# Side-chain replacements in a minibinder for glycine cleavage system H protein

The target was glycine cleavage system H protein.

Target sequence: MEVKDLLFTKTHEWIKVEGNIGIVGITDYAQQQLGEVVFIELPQVDKEVEQFSQVGTIESTKAASDLYTPVSGKILEVNKNLEDQPNLVNESCFQEGWIFKIGLKDSKELDNLLDYSQYQELIKEEEH

Starting binder sequence: EPPRFFFYRLEDLDEEGLEEFIERIAEHFRRRNRGRGFSRRERAVLEEMFERYGLEHLRRRILR

Computed backbone of the complex, before any changes:
Amino acid sequence: MEVKDLLFTKTHEWIKVEGNIGIVGITDYAQQQLGEVVFIELPQVDKEVEQFSQVGTIESTKAASDLYTPVSGKILEVNKNLEDQPNLVNESCFQEGWIFKIGLKDSKELDNLLDYSQYQELIKEEEH
Amino acid sequence: EPPRFFFYRLEDLDEEGLEEFIERIAEHFRRRNRGRGFSRRERAVLEEMFERYGLEHLRRRILR
């Protein structure tokens, strides 16, 4: 998975679009801000969700954050490995630490997301 | 209109909020273990949180 080909949210989720399916996780910046993740409330499979709505929660030893979906659609699959090994999002956020797969309702919603360059500018501004 | 990003650091919570958060983490661990107690790693996580936030008095209540 090449990070430069992903799309991003302002809330630090990434999505990889393959046909009509999006694979979603949190960015390296997000997992660094959270610290060691100890629990993830995974999204509900088969639930219909709207773009940017909350679909889960992430809790760590230092922080907590809501998890938002980059696109509207139906939750197809969740990464059950995160039930026993939630720290995979720290160790491998773009690969083994993927969180859920979603069936895209409307591909035009991808126009509301950030590309790699825009996301890099976003996190630069947050550091200041 | 996207929702407001909800993120908070535990260091910003008062003592009651910290206790509630740590109790929730322990409850997550208990459910995962189906009542068999905490794994070595889970216990280490809880001990780190007690020390980090000055909440060692929770040890007896949570790790019993």
């Amino acid at each position: 998975m090449e990070v430069k080909d992903l799309l991003f949210t302002k809330t630090h989720e990434w999505i990889k679009v393959e046909g009509n399916i999006g694979i979603v996780g949190i960015t390296d910046y997000a997992q660094q801000q959270l610290g060691e993740v100890v629990f993830i409330e995974l999204p509900q499979v088969d639930k219909e969700v709207e773009q940017f709505s909350q679909v889960g929660t992430i809790e760590s030893t230092k922080a907590a954050s809501d998890l938002y979906t980059p696109v509207s659609g139906k939750i197809l699959e969740v990464n059950k490995n995160l039930e026993d090994q939630p720290n995979l999002v720290n160790e491998s956020c773009f690969q083994e630490g993927w969180i859920f797969k979603i069936g895209l309702k409307d591909s035009k919603e991808l126009d509301n997301l950030l590309d790699y360059s825009q996301y890099q500018e976003l996190i630069k501004e947050e550091e200041h | 209109e996207p929702p407001r990003f909800f993120f908070y650091r535990l260091e910003d919570l008062d003592e009651e909020g910290l206790e509630e958060f740590i109790e929730r983490i322990a409850e997550h661990f208990r459910r995962r273990n189906r009542g068999r107690g905490f794994s070595r790693r889970e216990r280490a996580v809880l001990e780190e949180m007690f020390e980090r936030y000055g909440l060692e008095h929770l040890r007896r209540r949570i790790l019993r």

All structures were generated by a model, and every effect on binding was predicted from them, not measured.

## 1. Binder positions 10 and 45

The first round put phenylalanine in place of Leu10 and alanine in place of Val45. Leu10, in a loop, lay against the target's Lys62 and Ala63 and shared a backbone hydrogen bond with Lys62. Val45, in the second helix, touched the target's Val38.

The variant greatly underperformed the starting design in silico, leaving that design as the reference. Ala45 still reached Val38, while Phe10 kept the backbone bond and spread across target residues Thr61 to Ala64. The ring may have crowded this stretch, although either replacement could have been responsible.

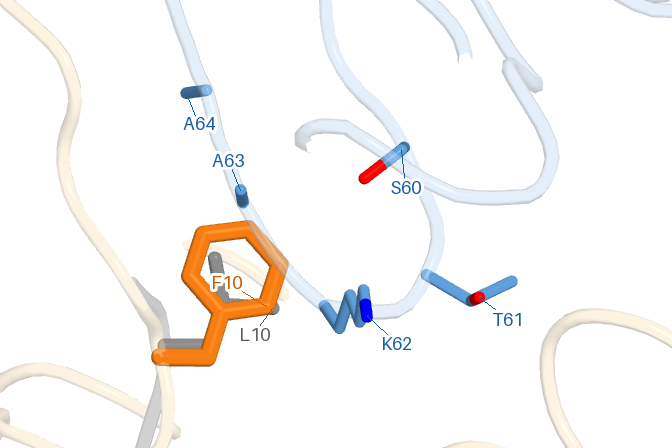
Phenylalanine in place of Leu10 near target residues Ser60 to Ala64, with the old side chain gray, the new one orange and the target's residues blue. Each close-up shows one of several predicted models, with close polar atoms joined by dashes; the text follows the consensus of the predictions, so the two can differ.

## 2. Binder position 53

Glutamate was tried in place of Tyr53, a second-helix residue that hydrogen-bonded to the backbone of the target's Thr61.

The modelled interface deteriorated sharply. Glu53 found no lasting partner, and the neighboring Arg52 also lost a hydrogen bond to Thr61. Glutamate is shorter than tyrosine and, when charged, has no side-chain hydrogen to donate, which probably left it unable to hold this target loop.

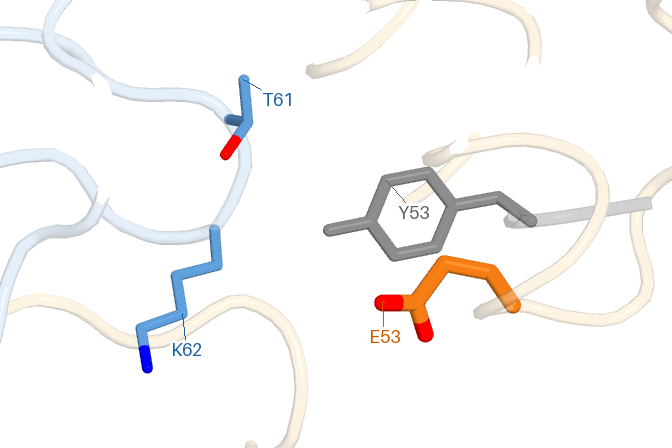
Glutamate in place of Tyr53, with the target's Thr61 and Lys62.

## 3. Binder positions 8 and 10

This round combined phenylalanine in place of Tyr8 with valine in place of Leu10. Tyr8, in the binder's first strand, rested on the target's Ala64 and paired with its backbone, while Leu10 met the target's Lys62 and Ala63.

Together they were expected to hurt binding and were dropped. Both new residues kept their predecessors' contacts, but binder residues Arg4 and Phe6 lost backbone hydrogen bonds to the target. Valine, branched close to the main chain, may have shifted the pairing, though its effect was not isolated.

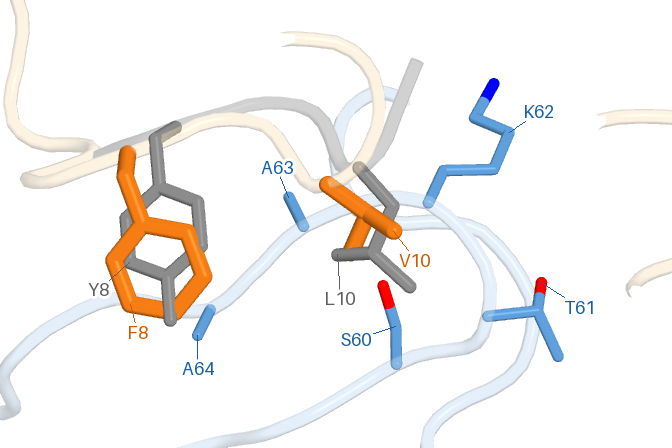
Phenylalanine in place of Tyr8 and valine in place of Leu10, beside target residues Ser60 to Ala64.

## 4. Binder positions 7 and 52

Tyrosine went in place of Phe7, and glutamate in place of Arg52. From the strand, Phe7 nestled against the target's Gln33, Leu34 and Ala63. From the second helix, Arg52 hydrogen-bonded to the target's Thr61 and leaned on Lys62.

In silico, the pair underperformed the reference by a wide margin. Tyr7 exchanged the old contacts for the target's Ser65, and Glu52 had no steady partner. A hydroxyl may fit poorly in the partly nonpolar site that held Phe7, but both positions had lost contacts.

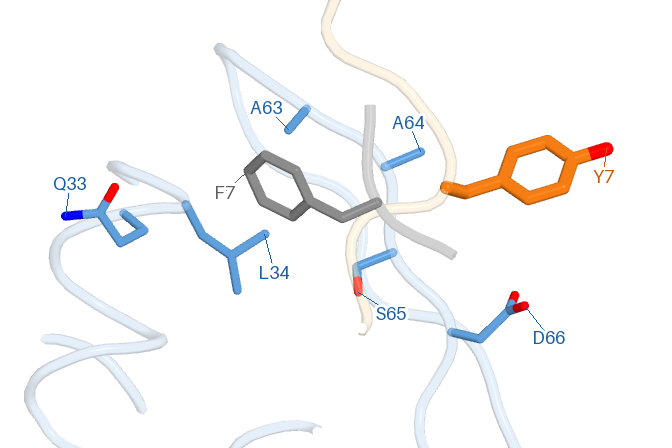
Tyrosine in place of Phe7, with the target's Gln33, Leu34 and Ala63 to Asp66.

## 5. Binder position 6

The next replacement was glycine in place of Phe6, just before the strand. Phe6 lay against the target's Asp66, and its backbone hydrogen-bonded to the target's Ser65, Asp66 and Tyr68.

The modelled interface improved, and this design became the reference. Gly6 retained only the backbone pairing with Asp66, and the binder's Arg4 lost its bond to Tyr68. The contacts did not explain the gain. Possibly glycine's flexibility let the chain settle more comfortably along the target.

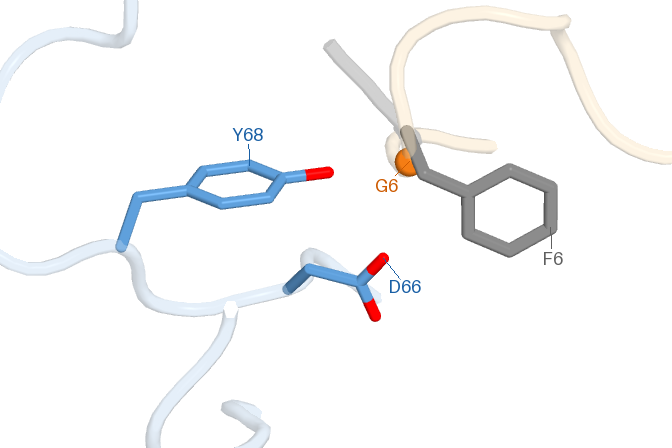
Glycine in place of Phe6, near the target's Asp66 and Tyr68.

## 6. Binder positions 8 and 25

Phenylalanine in place of Tyr8 was now paired with leucine in place of Ile25. Tyr8 ran alongside the target's Ala64, and Ile25, in the first helix, touched the target's Val38 and Glu59.

This combination outperformed the reference in silico, and both replacements were carried forward. Phe8 behaved as Tyr8 had, while Leu25 met the target's Val38 and Phe39. The binder's Phe29 and Arg32 also came against Phe39, and Arg32 gained a hydrogen bond to the target's Ile40 backbone. Better burial of the Phe39 ring was a plausible cause, though neither replacement was tested alone.

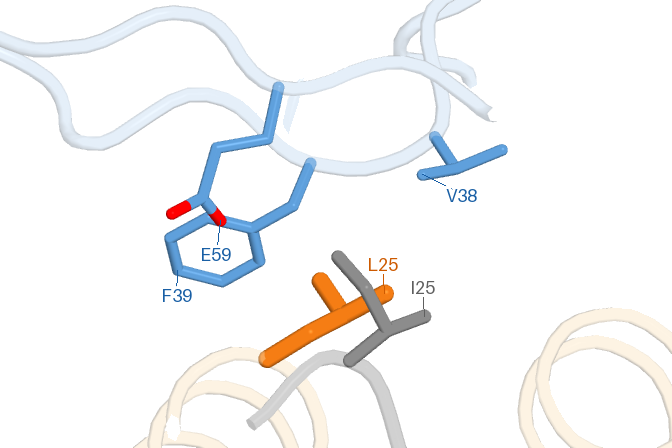
Leucine in place of Ile25, with the target's Val38, Phe39 and Glu59.

## 7. Binder positions 7 and 52

Methionine was introduced in place of Phe7, and glutamine in place of Arg52. Phe7 still sat against the target's Gln33, Leu34 and Ala63, whereas Arg52 now only grazed the target's Thr61 and Lys62.

The result underperformed in silico and was set aside. Met7 touched Gln33, Leu34 and Ser65 but not Ala63, Gln52 merely brushed Thr61, and the binder's Gly6 lost its pairing with the target's Asp66. Since Arg52 had offered little contact, position 7 seemed the likelier cause.

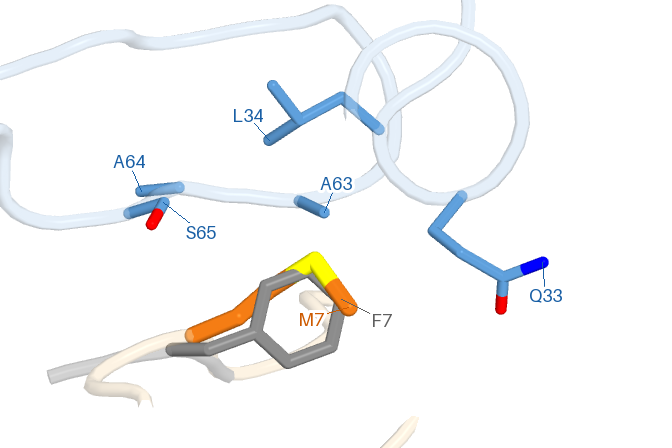
Methionine in place of Phe7, with the target's Gln33, Leu34 and Ala63 to Ser65.

## 8. Binder positions 6 and 10

This round placed threonine in place of Gly6 and lysine in place of Leu10. The old residues flanked the strand, pairing with the backbones of the target's Asp66 and Lys62 respectively, and Leu10 also rested on Lys62.

The replacements were expected to hurt considerably. Yet Thr6 added hydrogen bonds to the target's Ser65 and Tyr68, and Lys10 to the backbones of its Ser60 and Ala63, while the binder's Met49 left the target's Thr61. The new bonds may not have repaid the cost of stripping water from a charged lysine beside the target's own Lys62. Threonine could also have restricted the chain.

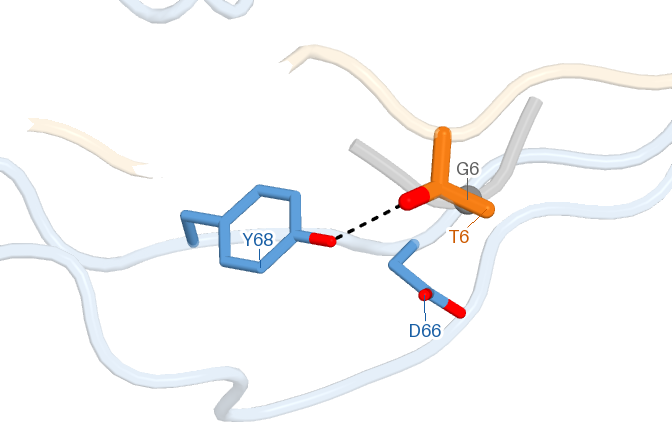
Threonine in place of Gly6, near the target's Asp66 and Tyr68.

## 9. Binder position 7

Methionine in place of Phe7 was tested alone, removing the ring that lay against the target's Gln33, Leu34 and Ala63.

Again the modelled interface deteriorated, even though Met7 kept those partners and added Ser65. This replacement could therefore have accounted for the result of round 7. A flat, rigid, nonpolar ring probably filled the site better than a flexible chain.

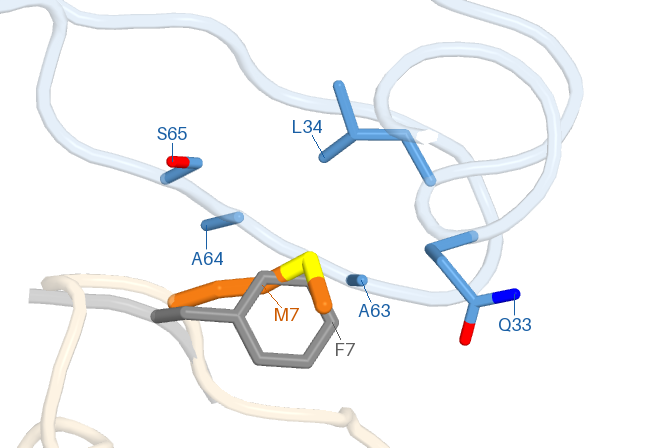
Methionine in place of Phe7, among the target's Gln33, Leu34, Ala63, Ala64 and Ser65.

## 10. Binder position 62

Valine was tried in place of Ile62, a residue of the binder's third helix with no persistent target contact.

The modelled interface was essentially unchanged, and isoleucine was kept. Val62 also stayed clear of the target, so the missing methyl group presumably mattered little.

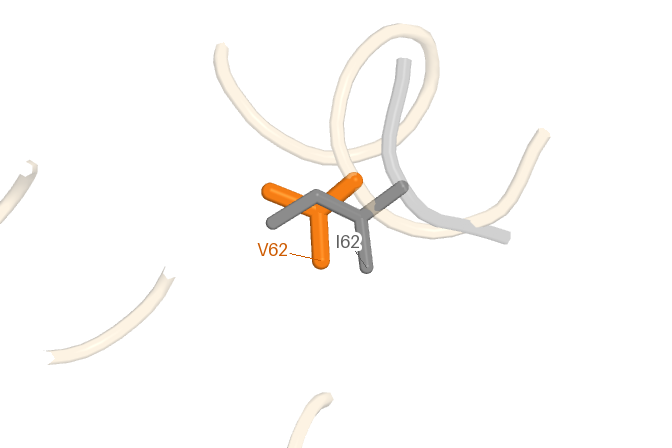
Valine in place of Ile62, with no target residue close enough to be drawn.

## 11. Binder positions 28 and 38

Lysine in place of His28 came with tyrosine in place of Phe38. His28, in the first helix, touched the target's Phe39 and hydrogen-bonded to its Glu59. The binder's Phe38, in a loop, had no steady target contact.

The pair was expected to help and became the new reference. Lys28 lay along Phe39 and Glu59 and formed a salt bridge with the latter, while Tyr38 remained out of contact. Lysine suited this spot, with a hydrocarbon stem for the ring and a positive tip for the acid. It was the likelier contributor, although an indirect effect of Tyr38 could not be excluded.

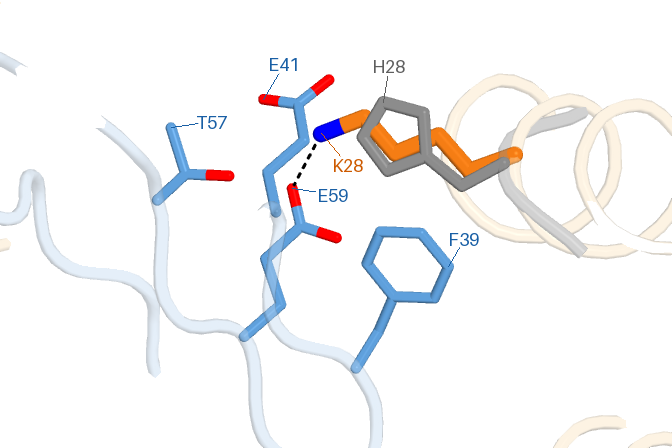
Lysine in place of His28, with the target's Phe39, Glu41, Thr57 and Glu59.

## 12. Binder position 45

Alanine in place of Val45 returned on its own, shortening a side chain that touched the target's Val38.

It performed about as well as the reference in silico and was not adopted. Ala45 still reached Val38, as the binder's Phe29 now did too, while its Arg41 lost contact with the target's Val38 and Pro86. These shifts may have balanced out. The tolerance pointed toward Phe10 as the problem in round 1, although the reference had since changed.

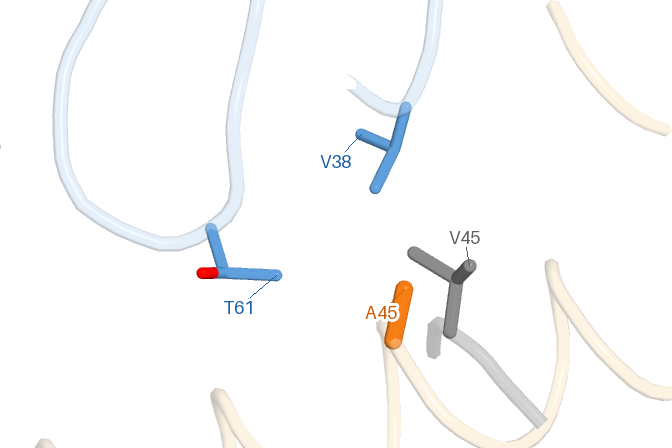
Alanine in place of Val45, near the target's Val38 and Thr61.

## 13. Binder positions 8 and 9

The strand received tyrosine in place of Phe8 and glutamate in place of Arg9. Phe8 paired with the target's Ala64, and Arg9 hydrogen-bonded to the target's Gln33.

No clear change in binding was expected, so the reference stood. Tyr8 preserved the pairing, while Glu9 gave up Gln33 and only skimmed the target's Lys62 and Ala63. The Gln33 bond appeared dispensable, and the apparent tolerance of either ring at position 8 favored Leu25 as the source of the gain in round 6.

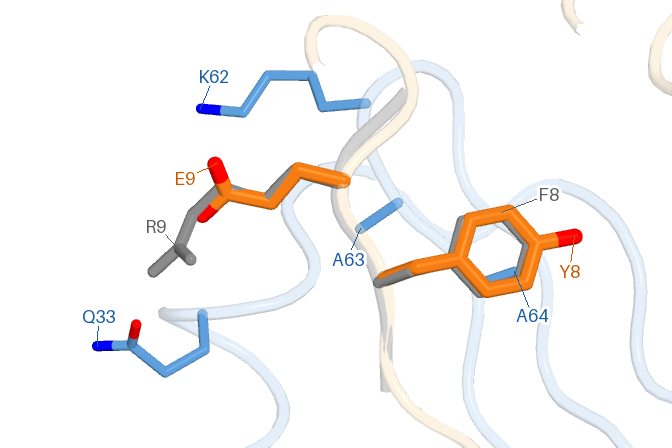
Tyrosine in place of Phe8 and glutamate in place of Arg9, with the target's Gln33 and Lys62 to Ala64.

## 14. Binder positions 32 and 49

Glutamate was put in place of Arg32, and aspartate in place of Met49. Arg32, in the first helix, lay against the target's Phe39 and Glu83 and hydrogen-bonded to the backbones of its Ile40 and Glu83. Met49, in the second helix, touched the target's Thr61.

The variant underperformed drastically in silico. Its position on the target could not be modelled reliably, so no new contacts could be assigned. Added negative charge was plausibly unwelcome on this acidic surface, but the two effects could not be separated.

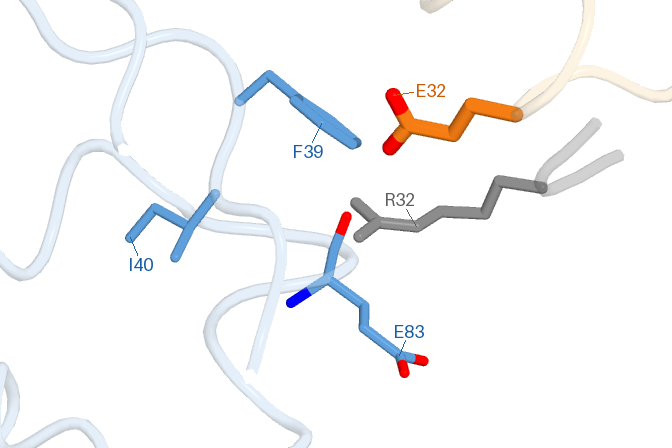
Glutamate in place of Arg32, with the target's Phe39, Ile40 and Glu83.

## 15. Binder positions 10 and 28

Phenylalanine in place of Leu10 was combined with arginine in place of Lys28. Leu10 held the target's Lys62, and Lys28 engaged the target's Phe39 and Glu59.

The modelled interface deteriorated severely. Arg28 kept the salt bridge and the Phe39 contact, though it no longer lay along Glu59. Phe10 again spread over target residues Thr61 to Ala64. Its presence in both this round and round 1 suggested that the ring was too bulky, without clearing arginine.

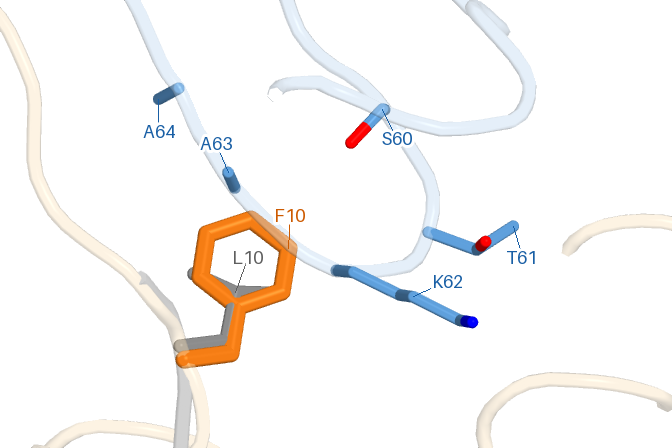
Phenylalanine in place of Leu10, beside target residues Ser60 to Ala64.

## 16. Binder position 52

Asparagine went in place of Arg52, which rested on the target's Lys62, bringing like charges close together.

The replacement was expected neither to help nor to hurt, and arginine stayed. Asn52 made no lasting target contact. Relief from repulsion may have offset the lost packing, or neither had mattered much.

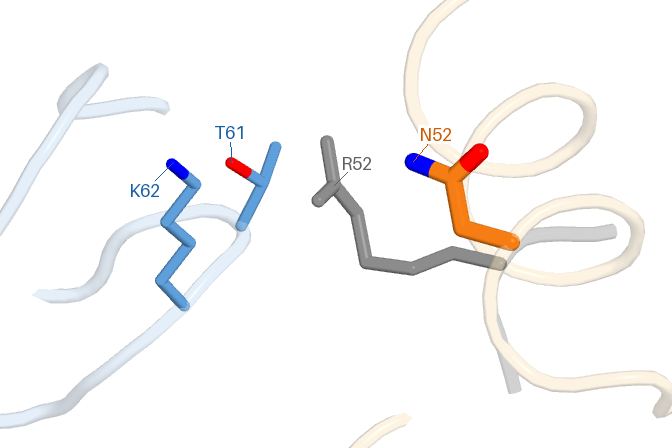
Asparagine in place of Arg52, near the target's Thr61 and Lys62.

## 17. Binder positions 6 and 32

This round tried leucine in place of Gly6 and tyrosine in place of Arg32. Gly6 paired with the target's Asp66, while Arg32 spanned the target's Phe39, Ile40 and Glu83.

Predicted binding fell far below that of the reference. Leu6 traded the Asp66 pairing for a backbone hydrogen bond to the target's Ser65, and Tyr32 merely touched Glu83. The binder's Arg9 and Arg52 lost contacts as well. Tyrosine probably could not reproduce arginine's charge and branching hydrogen bonds, but both sites were disturbed.

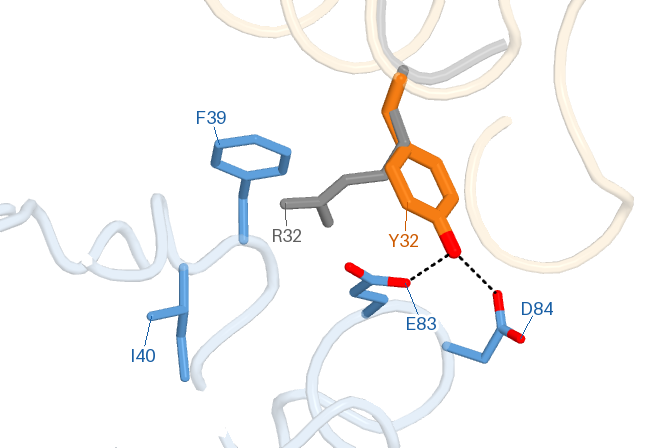
Tyrosine in place of Arg32, with the target's Phe39, Ile40, Glu83 and Asp84.

## 18. Binder position 9

Tyrosine was tested in place of Arg9, the strand residue that hydrogen-bonded to the target's Gln33.

In silico the variant roughly matched the reference, which was retained. Tyr9 kept a bond to Gln33 and also touched the target's Ala63, while the binder's Phe7 reached Ser65. As in round 13, this position seemed to depend little on its side chain.

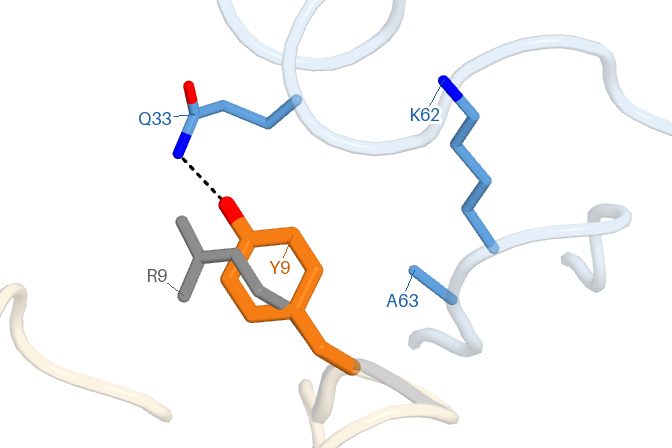
Tyrosine in place of Arg9, with the target's Gln33, Lys62 and Ala63.

## 19. Binder positions 11 and 28

Histidine in place of Glu11 accompanied tyrosine in place of Lys28. Glu11, in a loop, had no regular target partner, whereas Lys28 lay on the target's Phe39 and formed the salt bridge with its Glu59.

The pair greatly underperformed in silico and was discarded. No dependable arrangement of the complex emerged. Exchanging a slender, positive side chain for a bulky neutral ring beside Glu59 was the more obvious explanation, though His11 may have contributed.

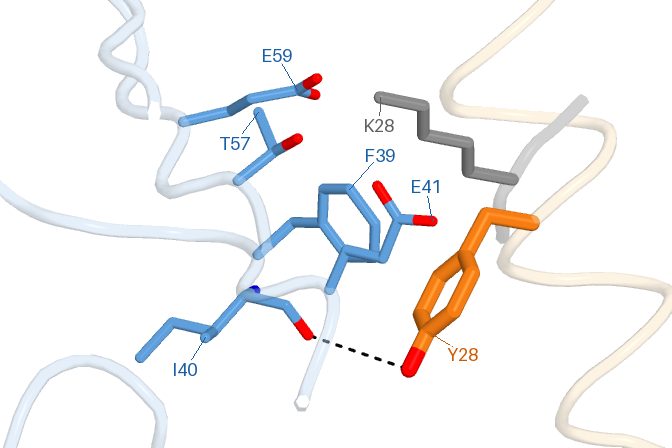
Tyrosine in place of Lys28, near the target's Phe39, Ile40, Glu41, Thr57 and Glu59.

## The resulting design

The best design was the reference established in round 11, carrying Gly6, Phe8, Leu25, Lys28 and Tyr38. It far outperformed the starting design in silico, and its interface was modelled with confidence.

Final binder sequence: EPPRFGFFRLEDLDEEGLEEFIERLAEKFRRRNRGRGYSRRERAVLEEMFERYGLEHLRRRILR

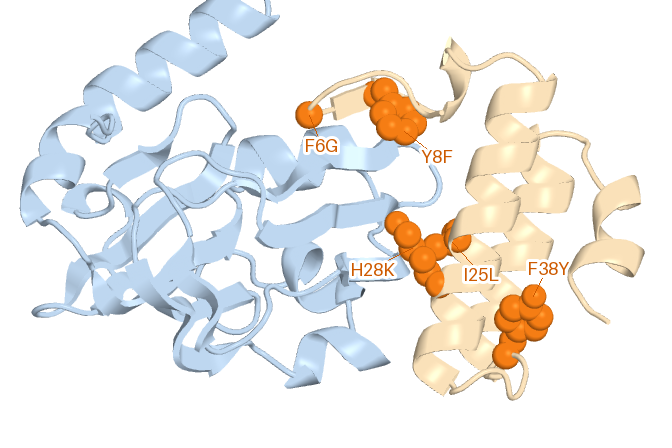
The whole final complex, with the target pale blue, the binder pale orange and the side chains that differ from the start as orange spheres.

## What the predictions favored

The predictions favored a binder strand whose backbone paired with the target's Lys62, Ala64 and Asp66, through positions 10, 8 and 6. Glycine was preferred at 6, and phenylalanine at 7 against the target's Gln33, Leu34 and Ala63. Either phenylalanine or tyrosine appeared to serve at 8. Leucine was the safest choice at 10, since every variant with phenylalanine, valine or lysine there underperformed, although each carried another replacement.

In the first helix, the favored design covered the target's Phe39 with nonpolar Leu25 and Phe29, while Phe21 lay against the target's Glu59 and Ala64. Long, positive side chains completed this face, with Lys28 meeting the target's Glu59 and Arg32 reaching the backbones of its Ile40 and Glu83. In the second helix, Met49 and the hydrogen-bonding Tyr53 held the target's Thr61. Binder positions 9, 45, 52 and 62 each tolerated at least one replacement.

The predictions argued most directly against methionine at 7 and glutamate at 53. Paired replacements also cautioned against tyrosine at 7, acids at 32 and 49, and aromatic rings at 10, 28 and 32. Additional contacts alone were a poor guide, as several variants gained them while their modelled interfaces deteriorated.